User: What is the target?

Expert: It is PraB, the protein activator of alkane oxidation from Dyella, or possibly one domain of it.

User: Here is the target sequence: MSLTLTKALVFGSMLAAGALSASSAFAYHANPVNTTFTATGPTSMTALGVPIPCTSTFVLVTDGSGNVRVTAASFSGSRVCSDLKAMNLPWTVSISSLTIATIQGVSVTTPFGMRCAGNVGATVDNSKSEITLNGSLGTCTVNGTLSVTPTFSISN
And here is the starting 63-residue minibinder: PSRAELIQNARNNIGMIEDLQRDVREREAREHHHSKAAEAQAAKDKRDYQLQMALLTRILELA

Predicted complex (target, then binder):
């Protein structure tokens, strides 16, 4: 009699294992995989209340699973921009929805020995292949819109 | 860098940028015509110097 109930409980345990498999199918990832992208466009970083408008260029790389990292960054448009230096590369990207990502461990040194460092929120527009930055970078702020080439998208 | 190094570097850079700003102003006052390229470069230099001075001034205020 107890063996019959035990067989029913074992079947219920297999249902729990199936639920774990379903959860892994919905991770967000970038496309295409195994690809290098250039994201470039106008940005402004505000440090100590002083806005620094630049043209920013980032190199993004996807692996075979569509995980994203930033491997290079450069800035132009003024001497202050040219003196900005990206540090702590590569930066890992956490993708939380079809439109929301976080760039982790970002660090930029400014001229004269200042540093902006932290996690940066990003919004992705799949229809335009664009990334918008708007938010904090440690004690600094960053705003900008980057066009990504080749065409870049997030899916699940 | 140390706080003392940041302050010393800011003071040194302020002096250099003030000299560059004066040089641009004096050159423009002496010359009666400039090419469009020269005018564009001078405007860019003035804006760059103003931005650098703003950052340097904030460093001294906050150090």
């Amino acid at each position: 009699m107890s063996l019959t109930l035990t067989k029913a409980l074992v079947f219920g345990s297999m249902l729990a294992a199936g639920a774990l498999s379903a959860s892994s199918a919905f991770a967000y990832h970038a496309n295409p995989v195994n690809t290098t992208f250039t994201a470039t466009g106008p940005t402004s970083m505000t440090a100590l209340g002083v806005p620094i408008p630049c043209t920013s260029t980032f190199v993004l790389v996807t692996d075979g699973s569509g995980n994203v990292r930033v491997t290079a960054a450069s800035f132009s448009g003024s001497r202050v921009c040219s003196d900005l230096k990206a540090m702590n590369l590569p930066w890992t990207v956490s993708i939380s929805s079809l439109t929301i990502a976080t760039i982790q461990g970002v660090s930029v040194t400014t001229p004269f020995g200042m540093r902006c460092a932290g996690n940066v929120g990003a919004t992705v527009d799949n229809s335009k292949s664009e990334i918008t930055l708007n938010g904090s970078l440690g004690t600094c702020t960053v705003n900008g819109t980057l066009s990504v080439t080749p065409t870049f998208s997030i899916s699940n | 860098p140390s706080r003392a190094e940041l302050i010393q570097n800011a003071r040194n850079n302020i002096g250099m940028i003030e000299d560059l700003q004066r040089d641009v102003r004096e050159r423009e006052a002496r010359e009666h015509h400039h090419s469009k390229a020269a005018e564009a470069q001078a405007a860019k230099d003035k804006r760059d110097y103003q931005l650098q001075m703003a950052l340097l001034t904030r460093i001294l205020e906050l150090a």
Where does it sit?

Expert: On a largely hydrophobic patch formed by target L48, V50, I52, V80, F112 and M114, bordered by S78 and R79. The binder's second helix supplies most of the starting contacts. All structures and binding outcomes here are computed, not measured.

User: In the second helix, L55 touches target V50, I52, V80, F112 and M114. In the first, L6 grazes target F112. How does a variant with L6M and L55A alter the interaction?

Expert: The predicted interaction is diminished, and no reliable pose emerges. Alanine probably leaves the middle of the patch uncovered, though L6M may contribute.

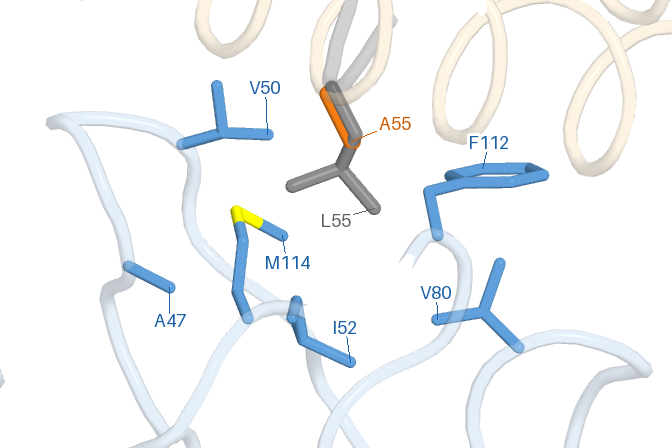
L55A near target V50, I52, V80, F112 and M114, with the old side chain gray, the new one orange and target residues blue. Dashes in these pictures mark polar contacts in a single prediction; the description keeps to bonds found in a majority of the models.

User: Binder P1 brushes target G113, D48 rests against target S78 and R79, and L56 meets target F112. Do P1R, D48E and L56E raise, lower or preserve binding?

Expert: They lower predicted binding sharply, leaving the pose uncertain. A charge at 56 beside an aromatic ring is one plausible cause.

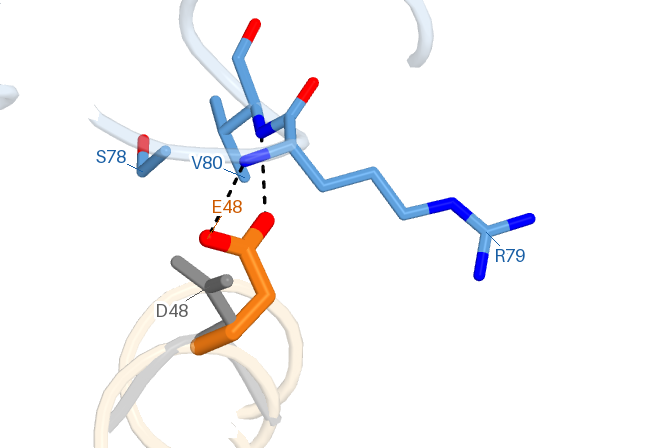
D48E with target S78, R79 and V80.

User: N9, in the first helix, has no stable target contact. Is the N9F variant stronger, weaker or unchanged?

Expert: Weaker, by prediction. It has no dependable pose, so contacts cannot say why.

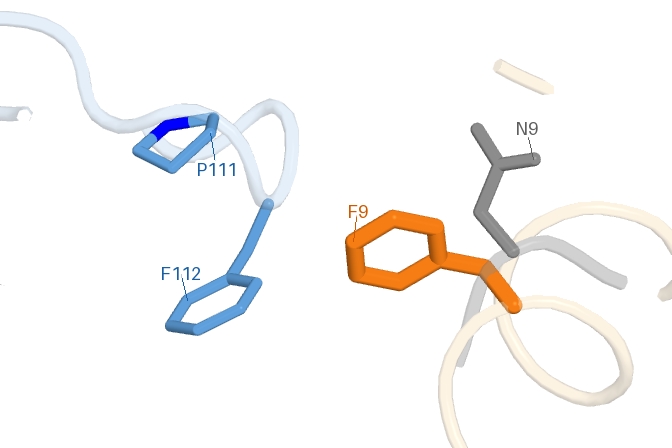
N9F with target P111 and F112.

User: Binder A54 touches target V50, L6 grazes target F112, and L55 covers the patch's center. After L6F, A54F and L55V, does binding go down?

Expert: Yes, predicted binding goes down, and the placement is unclear. Valine is shorter and less suited to helices than leucine, and either new ring might crowd the interface.

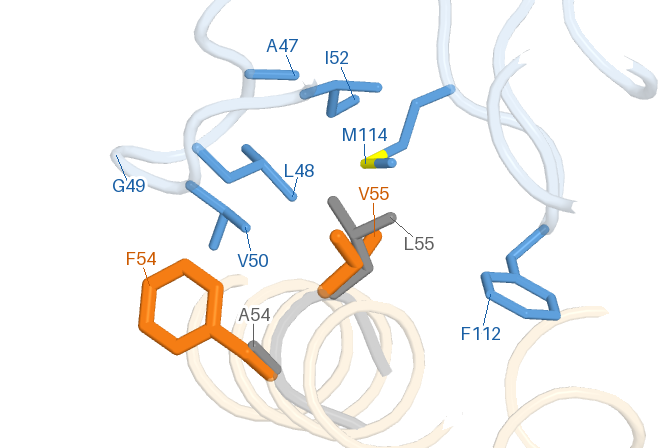
L55V and A54F near target V50, I52, F112 and M114.

User: Binder I59 lies against target F112 and M114. Would one expect I59V to bind less well than the running best?

Expert: Yes, weaker binding is expected, with no trustworthy pose. Losing a single carbon may loosen a close hydrophobic fit.

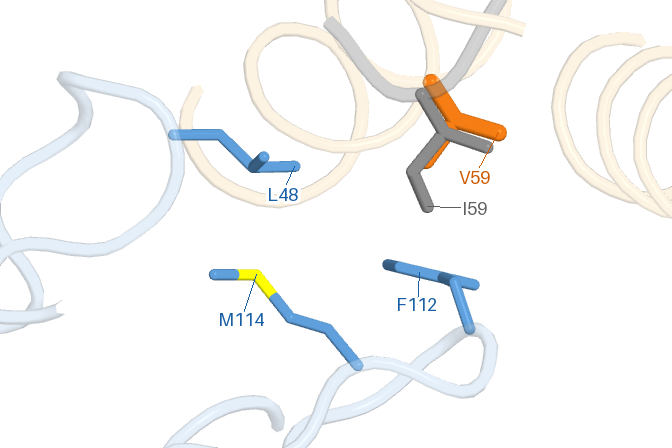
I59V with target L48, F112 and M114.

User: Neither L20, in the first helix, nor S35, in a loop, consistently touches the target. Is a variant with L20F and S35G going to bind worse?

Expert: No, it is predicted to bind far better and becomes the running best. Neither new residue makes a steady contact, and binder D48, Q52 and I59 each lose one, so contacts do not explain the gain. Glycine might ease the turn between the helices.

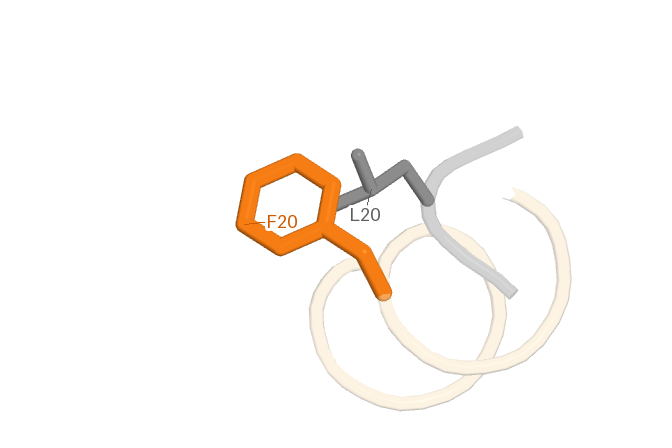
L20F, with no target residue close enough to draw.

User: Binder L51 touches target I52 and V80, L55 sits on the hydrophobic center, and R47 has no lasting contact. What do R47E, L51F and L55E do to the interaction?

Expert: The modelled interaction is greatly diminished, with no settled pose. Burying glutamate at 55 would be costly, making it the likeliest cause among the three.

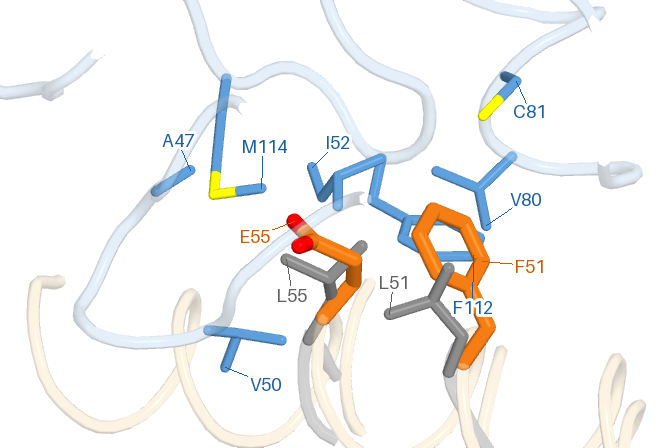
L55E and L51F near target V50, I52, V80, F112 and M114.

User: In the running best, binder N9 now just reaches target F112. Does N9F raise, lower or preserve binding here?

Expert: It lowers predicted binding a great deal. The pose is again unreliable; the ring may not fit this arrangement.

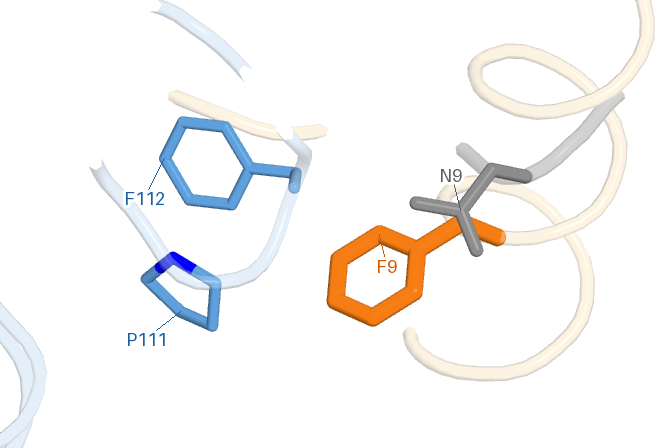
N9F beside target P111 and F112.

User: M16, in the first helix, makes no regular target contact. Is M16Y stronger, weaker or unchanged?

Expert: Stronger, by prediction, so it joins L20F and S35G in the running best. The tyrosine shows no steady contact either, leaving the gain unexplained.

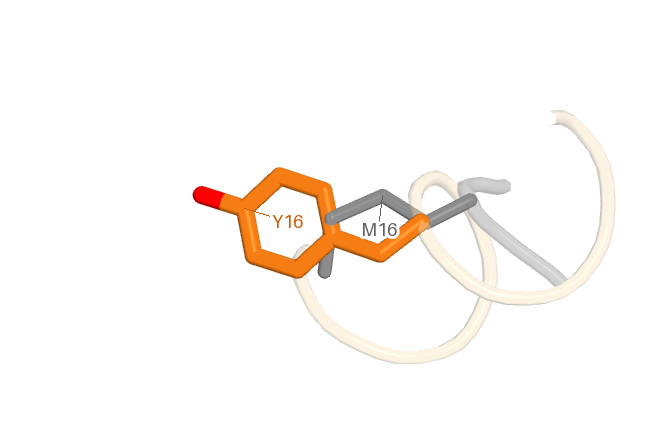
M16Y, with no target residue near enough to show.

User: E18 and D19, also in the first helix, have no stable target contacts. After E18Q and D19N, does binding go down?

Expert: Yes, predicted binding falls steeply, and no convincing pose remains. Removing two negative charges could affect the helix or its attraction to the target, but contacts offer no explanation.

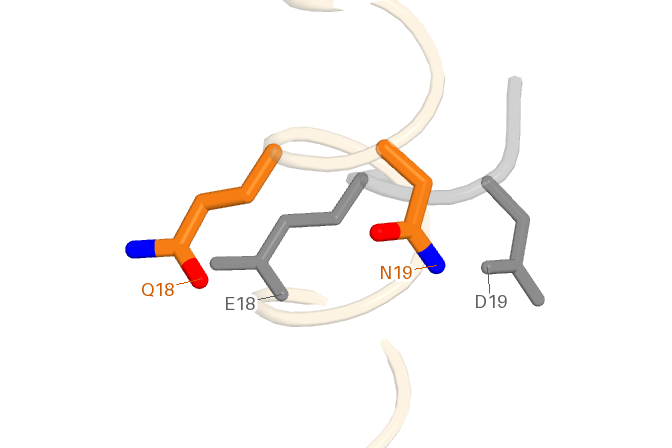
E18Q and D19N, with no target residue close enough to draw.

User: R58, in the second helix, leans on target L48 and V50. Would one expect R58K to bind less well?

Expert: No, comparable binding is expected, and the running best keeps arginine. Lysine touches the same two residues, suggesting that either long side chain serves.

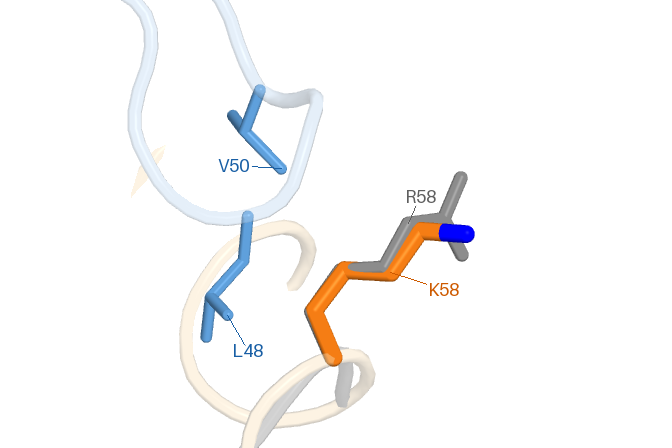
R58K with target L48 and V50.

User: Binder N9 now hydrogen-bonds to the backbone of target F112. Is N9F going to bind worse in this setting?

Expert: Yes, far worse in the prediction, without a clear pose. Phenylalanine's side chain cannot make that bond, although the mutation also fared poorly before the bond appeared.

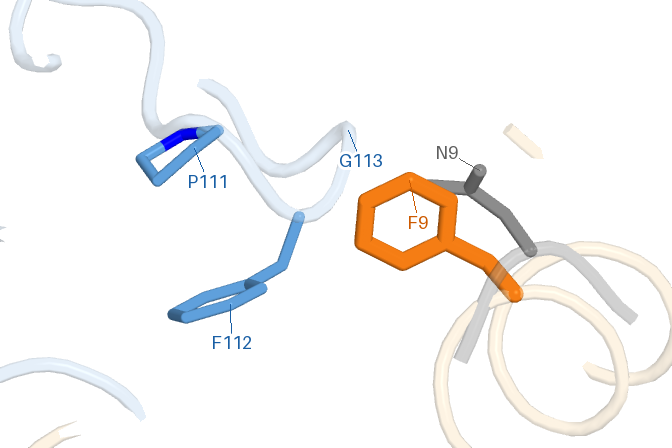
N9F with target P111, F112 and G113.

User: Binder N9 has that backbone bond, while R11 and D19 lack steady contacts. How do N9F, R11Q and D19N together alter the interaction?

Expert: The computed interaction is much diminished and the pose is doubtful. N9F alone does likewise, so this says little about the other two.

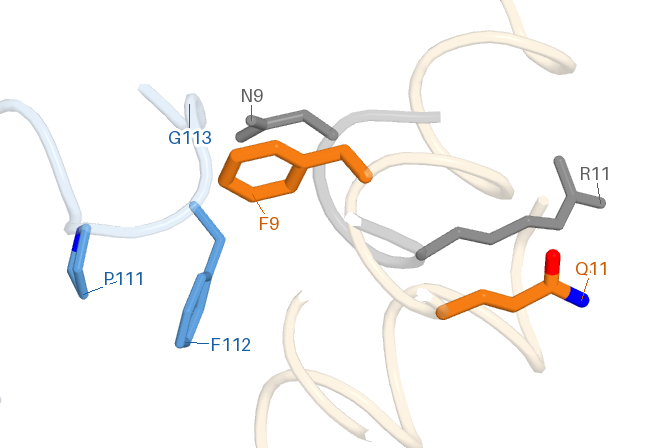
N9F and R11Q, shown with target P111, F112 and G113.

User: Binder Q52 touches target F112, the residue N9 bonds to. Do N9W and Q52K raise, lower or preserve binding?

Expert: They lower predicted binding markedly, with no reliable placement. A bulky ring and an added charge may each disturb the fit around target F112.

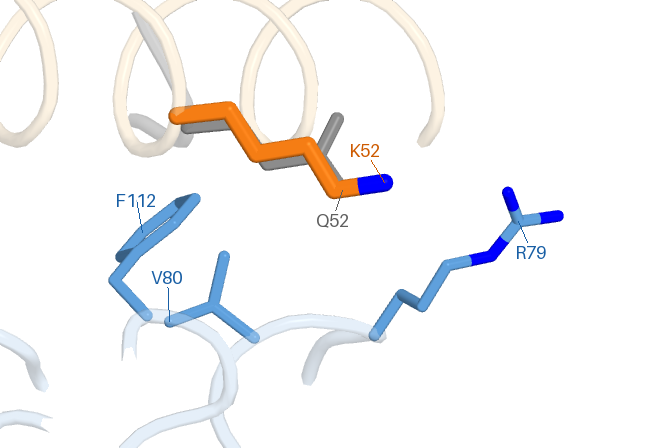
Q52K with target R79, V80 and F112.

User: G15, within the first helix, has no consistent target contact. Is G15P stronger, weaker or unchanged?

Expert: Weaker, by prediction. Proline makes no steady contact itself. Binder I17 gains target F112, F20 gains target R79 and D48 gains target S78. However, binder N9 loses its backbone bond, Q52 leaves target F112 and L55 leaves target I52. Proline probably distorts the helix and shifts the interface.

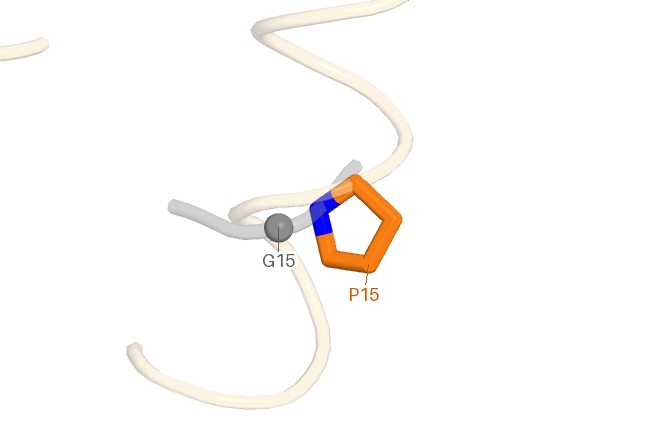
G15P, with no target residue near enough to show.

User: Binder I59 now touches only target M114. After I59L, does binding go down?

Expert: Yes, predicted binding drops substantially. Leucine reaches target L48, F112 and M114, while binder F20 and D48 gain target R79 and S78, respectively. Yet binder N9 loses its bond, L6 leaves target G113 and L55 leaves target V80. Taken with I59V, this suggests that isoleucine's exact shape matters.

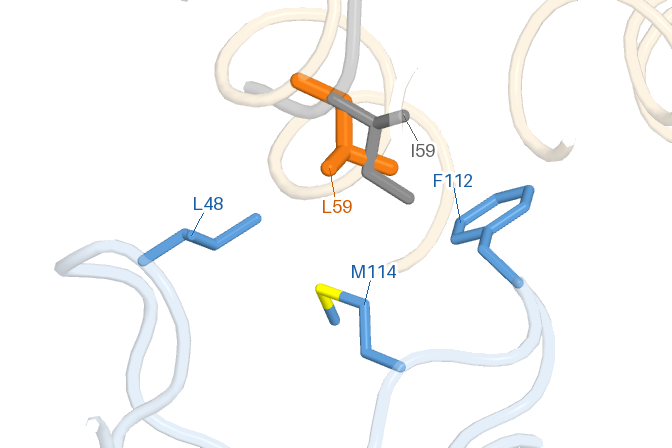
I59L with target L48, F112 and M114.

User: Binder N9 bonds to the backbone of target F112, N13 rests against that residue, and Y49, in the second helix, has no steady contact. Would one expect N9F, N13L and Y49L to bind less well?

Expert: No, much better binding is expected, and this becomes the running best. Binder F9 covers target F112, G113 and M114, L13 touches target F112, and L49 makes no stable contact. Binder N12 now touches target F112 and bonds to its backbone, and P1 reaches target L48. Binder L6, Q52 and A54 each lose a contact.

Since N9F alone is unfavorable, it evidently needs one or both companions. Perhaps L13 helps form a hydrophobic surface around target F112 while N12 takes over the hydrogen bond.

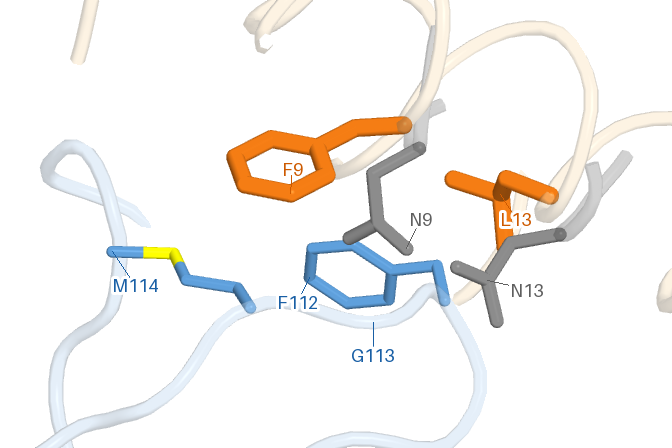
N9F and N13L with target F112, G113 and M114.

User: Binder F9 and L13 have those contacts, and K44, in the second helix, skims target G77, S78 and R79. Is a variant with F9M, L13R and K44A going to bind worse?

Expert: Yes, far worse by prediction, with no dependable pose. Losing the ring and placing a charge beside target F112 plausibly disrupts that surface, though the effects cannot be separated.

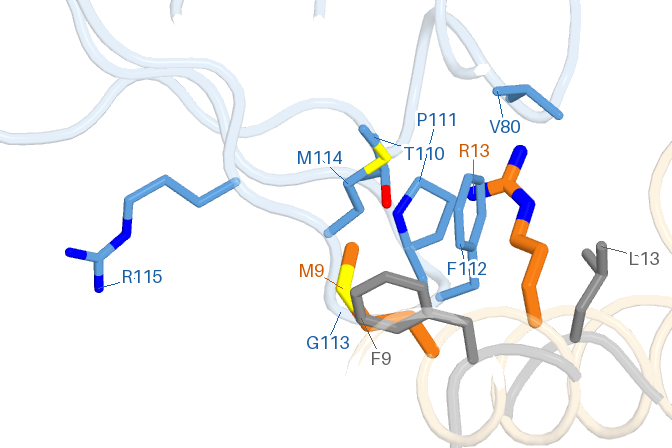
F9M and L13R near target P111, F112, G113 and M114.

User: Binder Y16 now lies against target R79, D83 and P111, hydrogen-bonding to D83 and the backbone of R79. How does Y16F alter the interaction?

Expert: It leaves the predicted interaction about the same, so tyrosine stays. Phenylalanine loses both bonds but keeps the packing, and both it and binder L55 gain target V80. The ring seems to matter more than the hydroxyl.

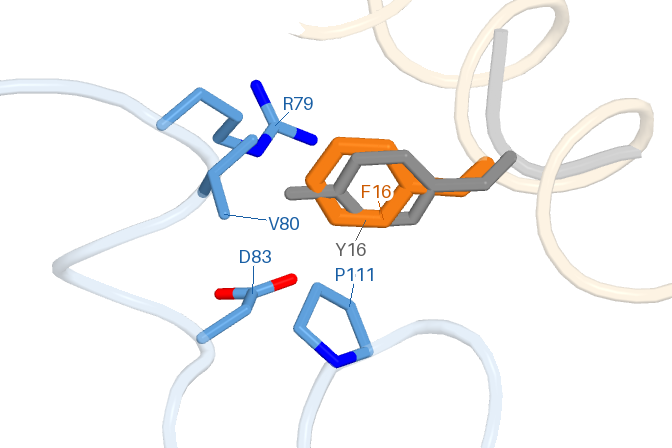
Y16F with target R79, V80, D83 and P111.

User: Which design is best overall?

Expert: The one carrying N9F, N13L, M16Y, L20F, S35G and Y49L. It is predicted to bind far better than the start, with a confidently modelled interface.

Its sequence is: PSRAELIQFARNLIGYIEDFQRDVREREAREHHHGKAAEAQAAKDKRDLQLQMALLTRILELA

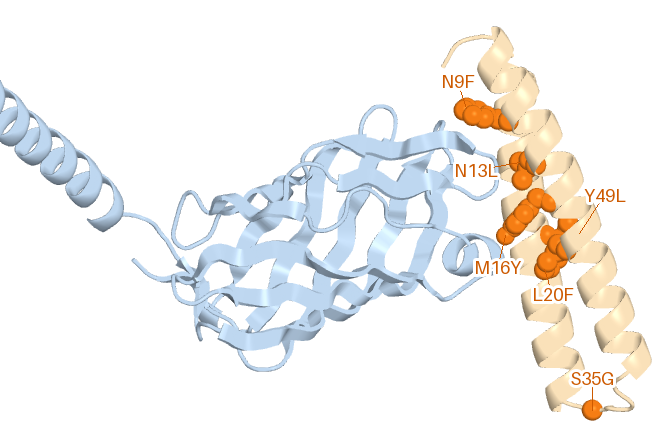
The whole final complex, with the target pale blue, the binder pale orange and side chains that differ from the start as orange spheres.

User: What does this target want from a binder?

Expert: The predictions favor hydrophobic coverage from both helices. On the second, L51 and L55 together cover target V50, I52, V80 and F112, while I59 and L62 meet target L48. Position 59 prefers isoleucine to valine or leucine, and 58 accepts arginine or lysine.

On the first helix, they favor F9 with L13 around target F112, introduced alongside Y49L, with N12 bonding to the target backbone. Position 16 suits an aromatic ring beside target R79, D83 and P111. Binder F20 and D48 also touch target R79, and D23 forms a salt bridge with it.

They disfavor a large ring at 9 while 13 and 49 are unchanged, proline at 15, and neutralizing 18 and 19 together. Variants that shrink L55 or put charges at 13, 52, 55 or 56 also fare worse, though each carries other mutations that may share the blame.